# Antibody Fv substitutions against glycine cleavage system H protein

The Fv covered a largely acidic surface of glycine cleavage system H protein, made up of a helical stretch near the C-terminus, neighbouring loops and part of a strand. All structures and binding outcomes here were estimated by computation, and none was measured.

Target sequence: MTQVPDNLKYNRTHEWTRLEDDGTLTIGITDHAQSELGDLVFVETPTVGRHYDAEEACAVVESVKAASDIYAPVGGEVIEANSELQDSPELVNTDPYGEGWIMRIRPDDSDDLEQLLDPEDYQDLVADEE

Starting Fv: VH: QVQLQESGPGLVKPSETLSLTCTVSGFFLSYNLAHWVRQAPGKGLEWLGVIDGDGNTNYNTPFTSRLTISVDTSKNQFSLKLSSVTAADTAVYYCARDIAFYLSHWGQGTLVTVSS VL: EIVLTQSPDFQSVTPKEKVTITCRASQSVDHRLHWYQQKPDQSPKLLIKHATSLLSGIPSRFSGSGSGTDFTLTINSLEAEDAATYYCQQGHELPWTFGQGTKLEIK

A model of the two together, with the target as the first chain:
Amino acid sequence: MTQVPDNLKYNRTHEWTRLEDDGTLTIGITDHAQSELGDLVFVETPTVGRHYDAEEACAVVESVKAASDIYAPVGGEVIEANSELQDSPELVNTDPYGEGWIMRIRPDDSDDLEQLLDPEDYQDLVADEE
Amino acid sequence: QVQLQESGPGLVKPSETLSLTCTVSGFFLSYNLAHWVRQAPGKGLEWLGVIDGDGNTNYNTPFTSRLTISVDTSKNQFSLKLSSVTAADTAVYYCARDIAFYLSHWGQGTLVTVSS
Amino acid sequence: EIVLTQSPDFQSVTPKEKVTITCRASQSVDHRLHWYQQKPDQSPKLLIKHATSLLSGIPSRFSGSGSGTDFTLTINSLEAEDAATYYCQQGHELPWTFGQGTKLEIK
Repeated sequence: MTQVPDNLKYNRTHEWTRLEDDGTLTIGITDHAQSELGDLVFVETPTVGRHYDAEEACAVVESVKAASDIYAPVGGEVIEANSELQDSPELVNTDPYGEGWIMRIRPDDSDDLEQLLDPEDYQDLVADEE
Repeated sequence: QVQLQESGPGLVKPSETLSLTCTVSGFFLSYNLAHWVRQAPGKGLEWLGVIDGDGNTNYNTPFTSRLTISVDTSKNQFSLKLSSVTAADTAVYYCARDIAFYLSHWGQGTLVTVSS
Repeated sequence: EIVLTQSPDFQSVTPKEKVTITCRASQSVDHRLHWYQQKPDQSPKLLIKHATSLLSGIPSRFSGSGSGTDFTLTINSLEAEDAATYYCQQGHELPWTFGQGTKLEIK
């Protein structure tokens, strides 16, 4: 059973988003996504300081099985990228919702999070795919 | 903010093709599912079909021979064409966004009347 | 094709009453049953997703229950603005289908 924390928002493309106390967003890929990809060998994090539109490709994860784009969940400016993933991409596999985070974004409009999937929506989509 | 807006002629002659466009903002059709639903005056809701960002479609059974749904992801628009219309096709036509097997956001609807 | 049958078709109701609308599916739709409200000359508005989950901004007097084939929408203390037509919709399999609708009017 893949973990789907109840305090996050999700996308159909299997990103998770956590709203932080300061209004910024932390983003990574879900437990389902890392499990489907297998052990990661490479993570290309987004460019810090760059603005991405909602659903624009901004990062890449790669395993021996596959490579997948990571999409920005909302429009915003990247303020931080997880530099640990350059040397330790396996953090995405072992701790996808914690140390495996990929990027942080300052959103253009905090209300845009209302359009993301809640945990029940995401659980239902994942169950349908299996 | 998510918005969907239907546009097209409000009057169509019998036997002609009904053609509508839905313009979408606040999400990209490239990565989302979108639906057409209609409602004849005084009647219930009737699901017409769905399209994904790659242009794959599924149509309700009565419409498979007459209905074409298309998407233009570069314009963030999707369209409906219903050929060989009759008075029975008079309805308010809605476009709507699919999130997780439900229609979260709907356009305002456009009435299309089929009359000579 | 999954047929959704709502009951009643029409109900004249007094404000503050509890109102119950049912939706019965011809085969299981699991939890993929959703409720919409439609006021005259307006688009349908989603109230409840996944049978029981109330959308943000919808008054707490609305609730949904059920799974499988038997579902209920409840308005715990009816308000005048709740006069509308209510539809259930299944998202379990294509083609998606709607119930025939339940029209609520104020006495």

Numbering is sequential along each chain. Fv residues are marked VH or VL, and unmarked numbered residues belong to the target. Each mutant was made from, and compared with, the best design so far, called the reference.

## 1. VL Arg32Tyr

The first mutant had tyrosine in place of VL Arg32, a CDR-L1 residue that formed salt bridges with helical Asp124 and Asp128. It ranked far worse than the starting Fv. No reliable pose emerged, but losing a positive charge beside these carboxylates was the likely cause.

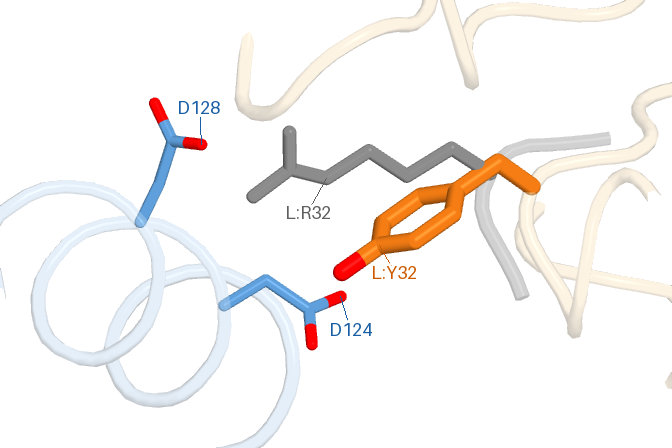
VL Arg32Tyr beside Asp124 and Asp128, with the old side chain gray, the new one orange and target residues blue. Throughout, dashed lines are the polar contacts of just the one model drawn; a bond that most other predictions lack is treated as absent in the text.

## 2. VH Phe101Val

Valine was put in place of VH Phe101, whose ring extended from CDR-H3 to lie against Asp124, Leu125 and Asp128. Predicted affinity fell. The mutant's placement was uncertain, though valine was probably too short to cover the same stretch of helix.

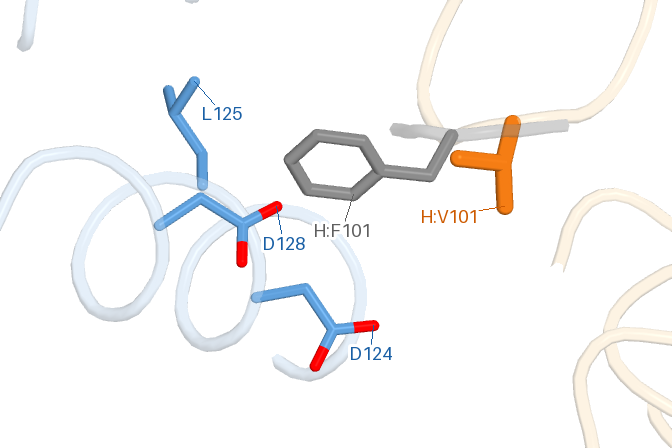
VH Phe101Val with Asp124, Leu125 and Asp128.

## 3. VH Tyr102Asn

This mutant carried asparagine in place of VH Tyr102, which rested on Asp121 and hydrogen-bonded to it. It ranked far worse and could not be positioned with confidence. Asparagine can also donate a hydrogen bond, but presumably lacked the ring's reach and packing surface.

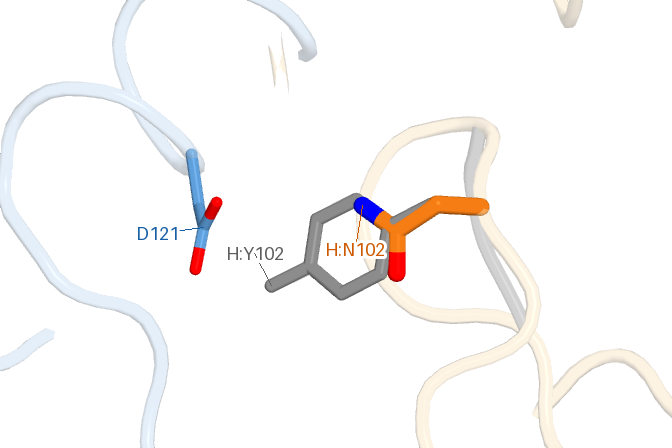
VH Tyr102Asn near Asp121, laid onto the earlier design's pose.

## 4. VH Arg97His

At the base of CDR-H3, histidine went in place of VH Arg97, which only grazed Gln115. The ranking hardly moved, and the starting Fv remained the reference. Histidine made no lasting target contact, suggesting that the arginine's light touch had contributed little.

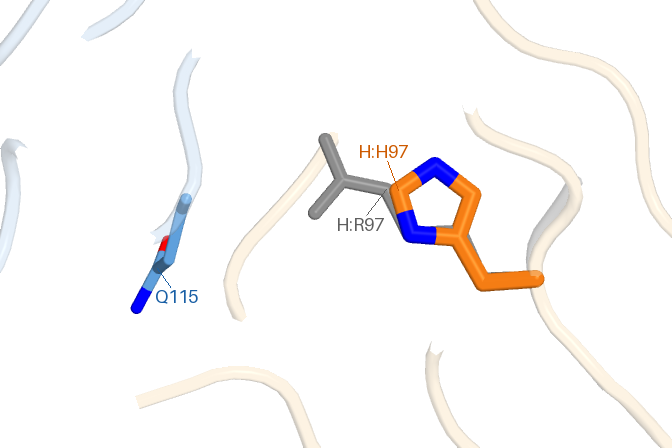
VH Arg97His beside Gln115.

## 5. VH Tyr31Phe

Phenylalanine was tried in place of VH Tyr31, a CDR-H1 residue lying against Glu55 in a loop and Tyr71 on the strand. Predicted affinity rose, and this mutant became the reference. The new ring kept those contacts and also met Thr13. Removing the hydroxyl may have let it settle closer without burying a polar group.

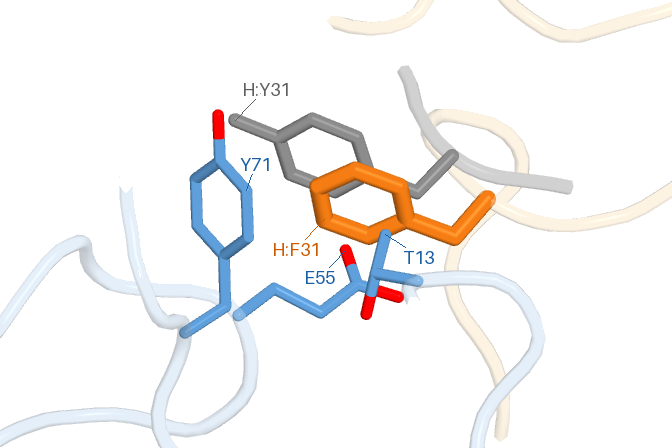
VH Tyr31Phe among Thr13, Glu55 and Tyr71.

## 6. VL Arg32Tyr

Tyrosine in place of VL Arg32 was repeated on the new reference. Here the arginine formed salt bridges with Asp124 and Asp128, hydrogen-bonded to the Asp124 backbone and leaned on Asp128. The mutant ranked far worse. Tyrosine merely rested against Asp124, while VL His50 shifted its packing from Asp124 to Asp121. A neutral ring apparently could not replace the charge pairing.

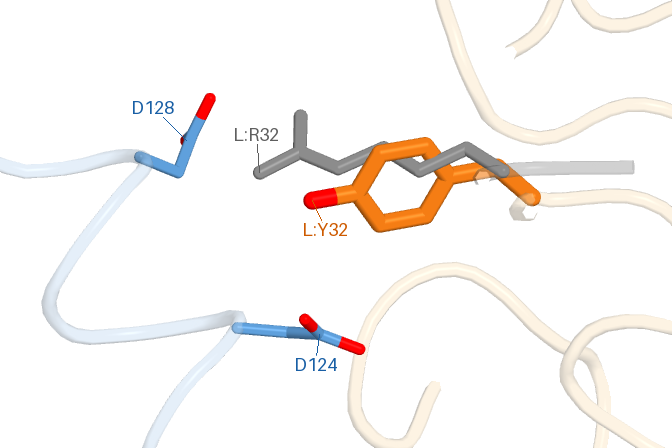
VL Arg32Tyr with Asp124 and Asp128.

## 7. VH Phe31Lys

Lysine stood in place of VH Phe31, the ring contacting Thr13, Glu55 and Tyr71. Predicted affinity fell sharply. Lysine still touched Glu55 and Tyr71, but lost Thr13 and formed no salt bridge; elsewhere, VL Arg32 gained packing against Asp124. Despite the nearby acid, the site seemed to prefer a flat, nonpolar group.

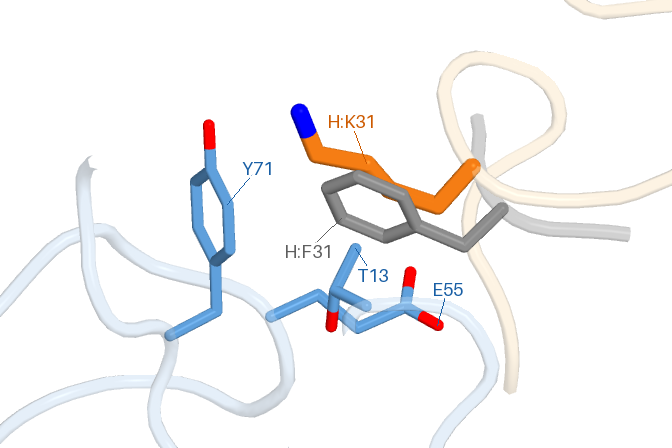
VH Phe31Lys among Thr13, Glu55 and Tyr71.

## 8. VL His31Asn

CDR-L1 received asparagine in place of VL His31, which had no persistent target contact in this reference. The mutant ranked about the same and was not kept. Asparagine likewise made no stable contact, and VL His50 lost its hydrogen bond to Asp121 at no evident cost.

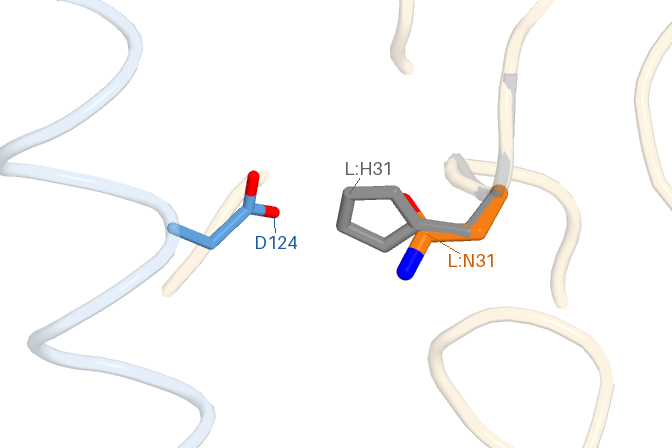
VL His31Asn near Asp124.

## 9. VH Phe31Asp

Aspartate was introduced in place of VH Phe31, which sat against Thr13, Glu55 and Tyr71. The result ranked far worse. The new carboxylate lay close to Glu55, and packing was lost between VH Phe28 and Ala54 and between VH Leu33 and Arg12. Charge repulsion probably compounded the loss of the ring.

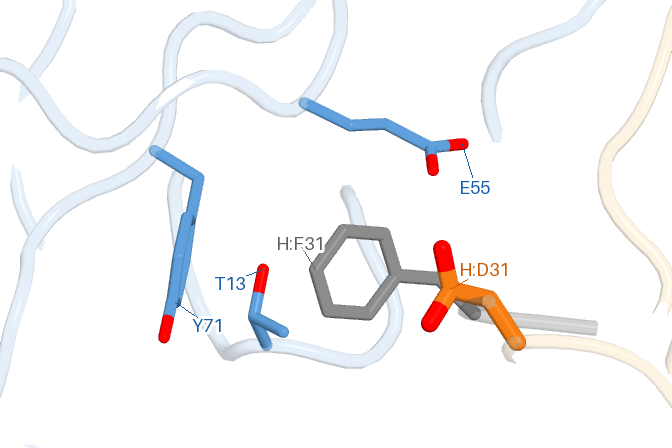
VH Phe31Asp among Thr13, Glu55 and Tyr71.

## 10. VH Asp98Trp

This substitution put tryptophan in place of VH Asp98, the CDR-H3 salt-bridge partner of the loop residue Arg12. A large fall in predicted affinity followed, with no dependable pose. The lost charge, the added bulk or both could have been responsible.

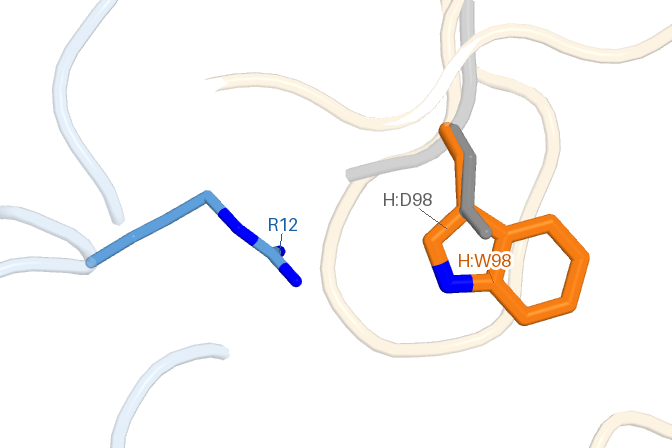
VH Asp98Trp beside Arg12.

## 11. VH Leu33Gln

In CDR-H1, glutamine went in place of VH Leu33, which lay against Arg12. The ranking was essentially unchanged, so leucine stayed. Glutamine only brushed Arg12, implying that close packing here mattered little.

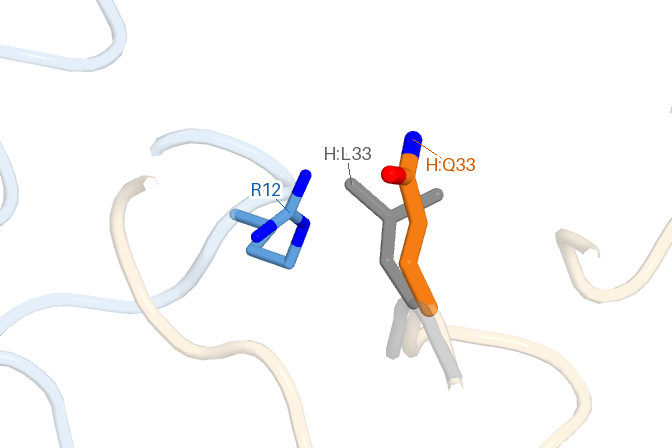
VH Leu33Gln beside Arg12.

## 12. VH Ile99Lys

Lysine was set in place of VH Ile99, a CDR-H3 residue that touched Asp121 and hydrogen-bonded through its own backbone to Arg12. The mutant ranked better and became the reference, with VH Phe31 retained. Lysine kept the Arg12 bond, lay along Leu117 and hydrogen-bonded to the backbone of Glu114 and Leu116. Its long chain probably delivered the amino group to carbonyl oxygens left available where a helix gives way to a loop.

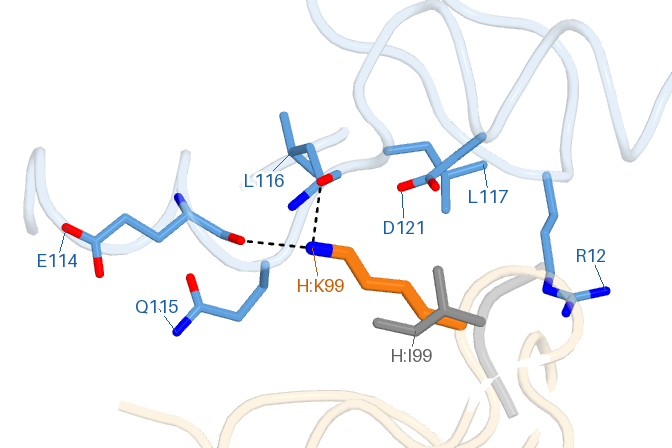
VH Ile99Lys with Arg12, Glu114, Gln115, Leu116, Leu117 and Asp121.

## 13. VH Leu33Glu

Glutamate was tested in place of VH Leu33, still in contact with Arg12. Predicted affinity held level, and the reference stood. Glutamate formed a salt bridge with Arg12, but the cost of stripping water from the carboxylate may have cancelled any gain.

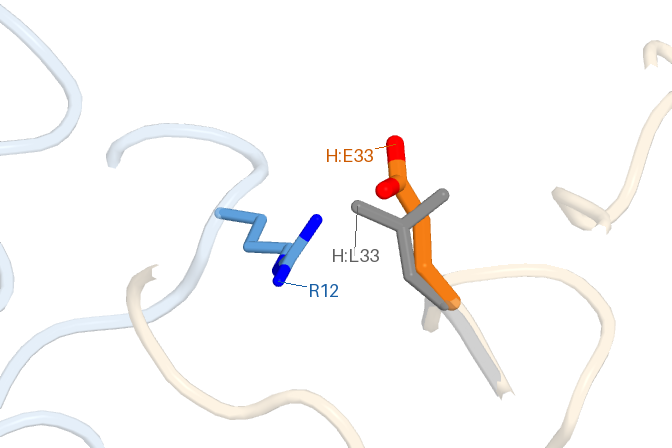
VH Leu33Glu beside Arg12.

## 14. VH Arg97Leu

This mutant had leucine in place of VH Arg97, which now hydrogen-bonded to the Gln115 backbone. It ranked alongside the reference and was not carried forward. Leucine had no consistent target contact, while hydrogen bonds appeared between VH Ser30 and Glu55 and between VH Asn32 and Arg12. These may have compensated, although the histidine result also suggested that the arginine was dispensable.

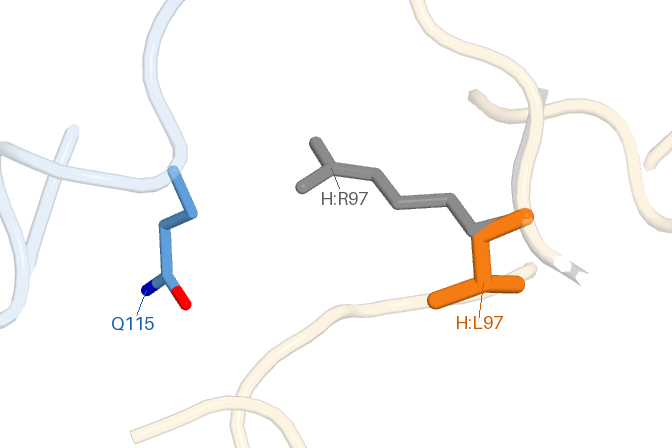
VH Arg97Leu beside Gln115.

## 15. VH Asp98Asn

Asparagine was used in place of VH Asp98, which was salt-bridged to Arg12. Predicted affinity fell steeply, and the pose was unresolved. Because asparagine is nearly the same size as aspartate, lost charge was the simplest explanation for both this and the tryptophan result.

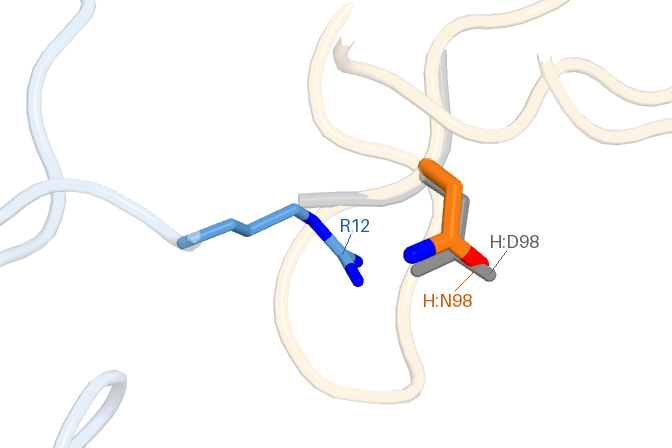
VH Asp98Asn near Arg12, laid onto the earlier design's pose.

## 16. VH Lys99Trp

Tryptophan went in place of VH Lys99, which touched Leu117 and hydrogen-bonded to Arg12 and the backbone of Glu114 and Leu116. This mutant ranked far worse. Tryptophan kept the backbone bond to Arg12 and pressed against Arg12, Gln115, Leu116 and Leu117, but the bonds to Glu114 and Leu116 disappeared, as did VH Leu33's contact with Arg12. Broader packing seemingly could not make up for lysine's polar interactions.

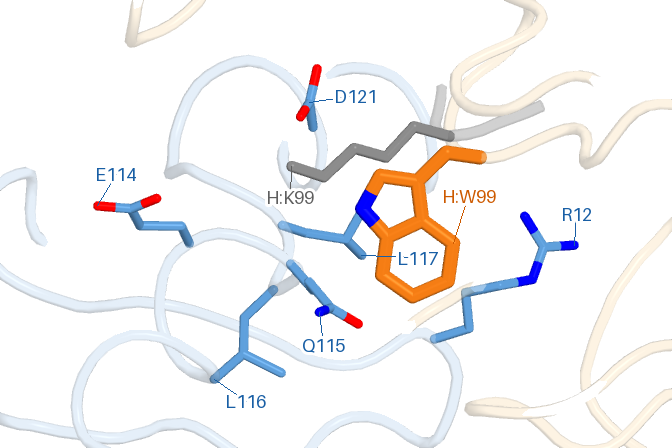
VH Lys99Trp with Arg12, Glu114, Gln115, Leu116, Leu117 and Asp121.

## 17. VL Ser53Thr

CDR-L2 took threonine in place of VL Ser53, a hydrogen-bond partner of helical Glu120. Predicted affinity scarcely changed, and serine was retained. Threonine made the same bond, so its extra methyl group appeared to be of little consequence.

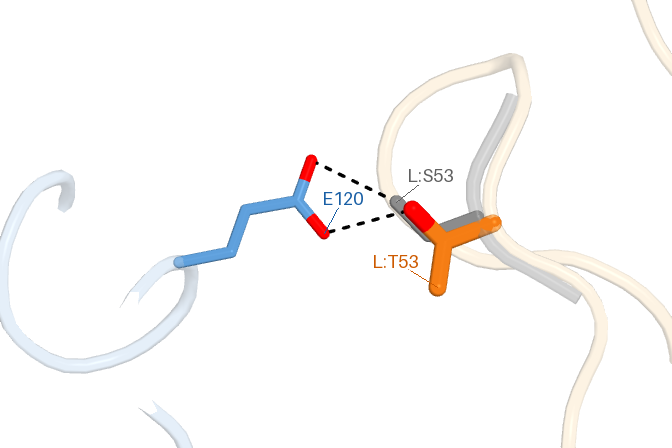
VL Ser53Thr beside Glu120.

## The resulting design and what the predictions favor

The best design carried phenylalanine in place of VH Tyr31 and lysine in place of VH Ile99. It ranked far better than the starting Fv, and its interface was predicted with confidence.

Final Fv: VH: QVQLQESGPGLVKPSETLSLTCTVSGFFLSFNLAHWVRQAPGKGLEWLGVIDGDGNTNYNTPFTSRLTISVDTSKNQFSLKLSSVTAADTAVYYCARDKAFYLSHWGQGTLVTVSS VL: EIVLTQSPDFQSVTPKEKVTITCRASQSVDHRLHWYQQKPDQSPKLLIKHATSLLSGIPSRFSGSGSGTDFTLTINSLEAEDAATYYCQQGHELPWTFGQGTKLEIK

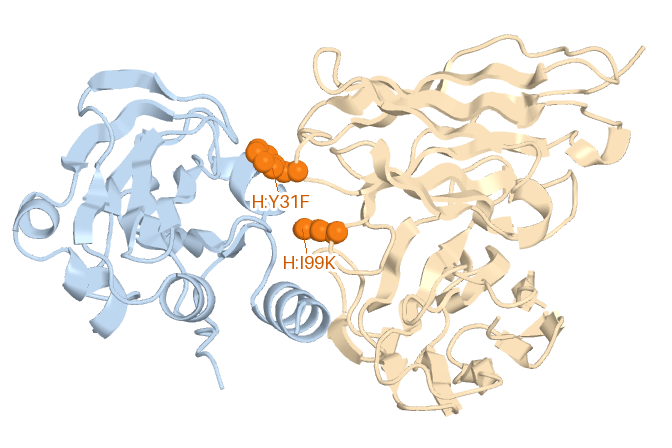
The whole final complex, with the target pale blue, the Fv pale orange and side chains that differ from the start as orange spheres.

Along the acidic helix, the predictions favored a positive charge at VL 32, facing Asp124 and Asp128, and aromatic side chains at VH 101 and VH 102, the latter hydrogen-bonding to Asp121. VL Lys49 also paired with Asp118 and Asp121, although it was never varied. Away from that helix, they favored a nonpolar ring at VH 31 against Thr13, Glu55 and Tyr71, a carboxylate at VH 98 for Arg12, and lysine at VH 99 to reach the backbone of Glu114 and Leu116.

VH 33, VH 97, VL 31 and VL 53 tolerated the substitutions tried, without gain. The predictions argued against neutralizing VL Arg32 or VH Asp98, shrinking the CDR-H3 aromatics, placing either charge at VH 31, or putting a bulky ring at VH 99.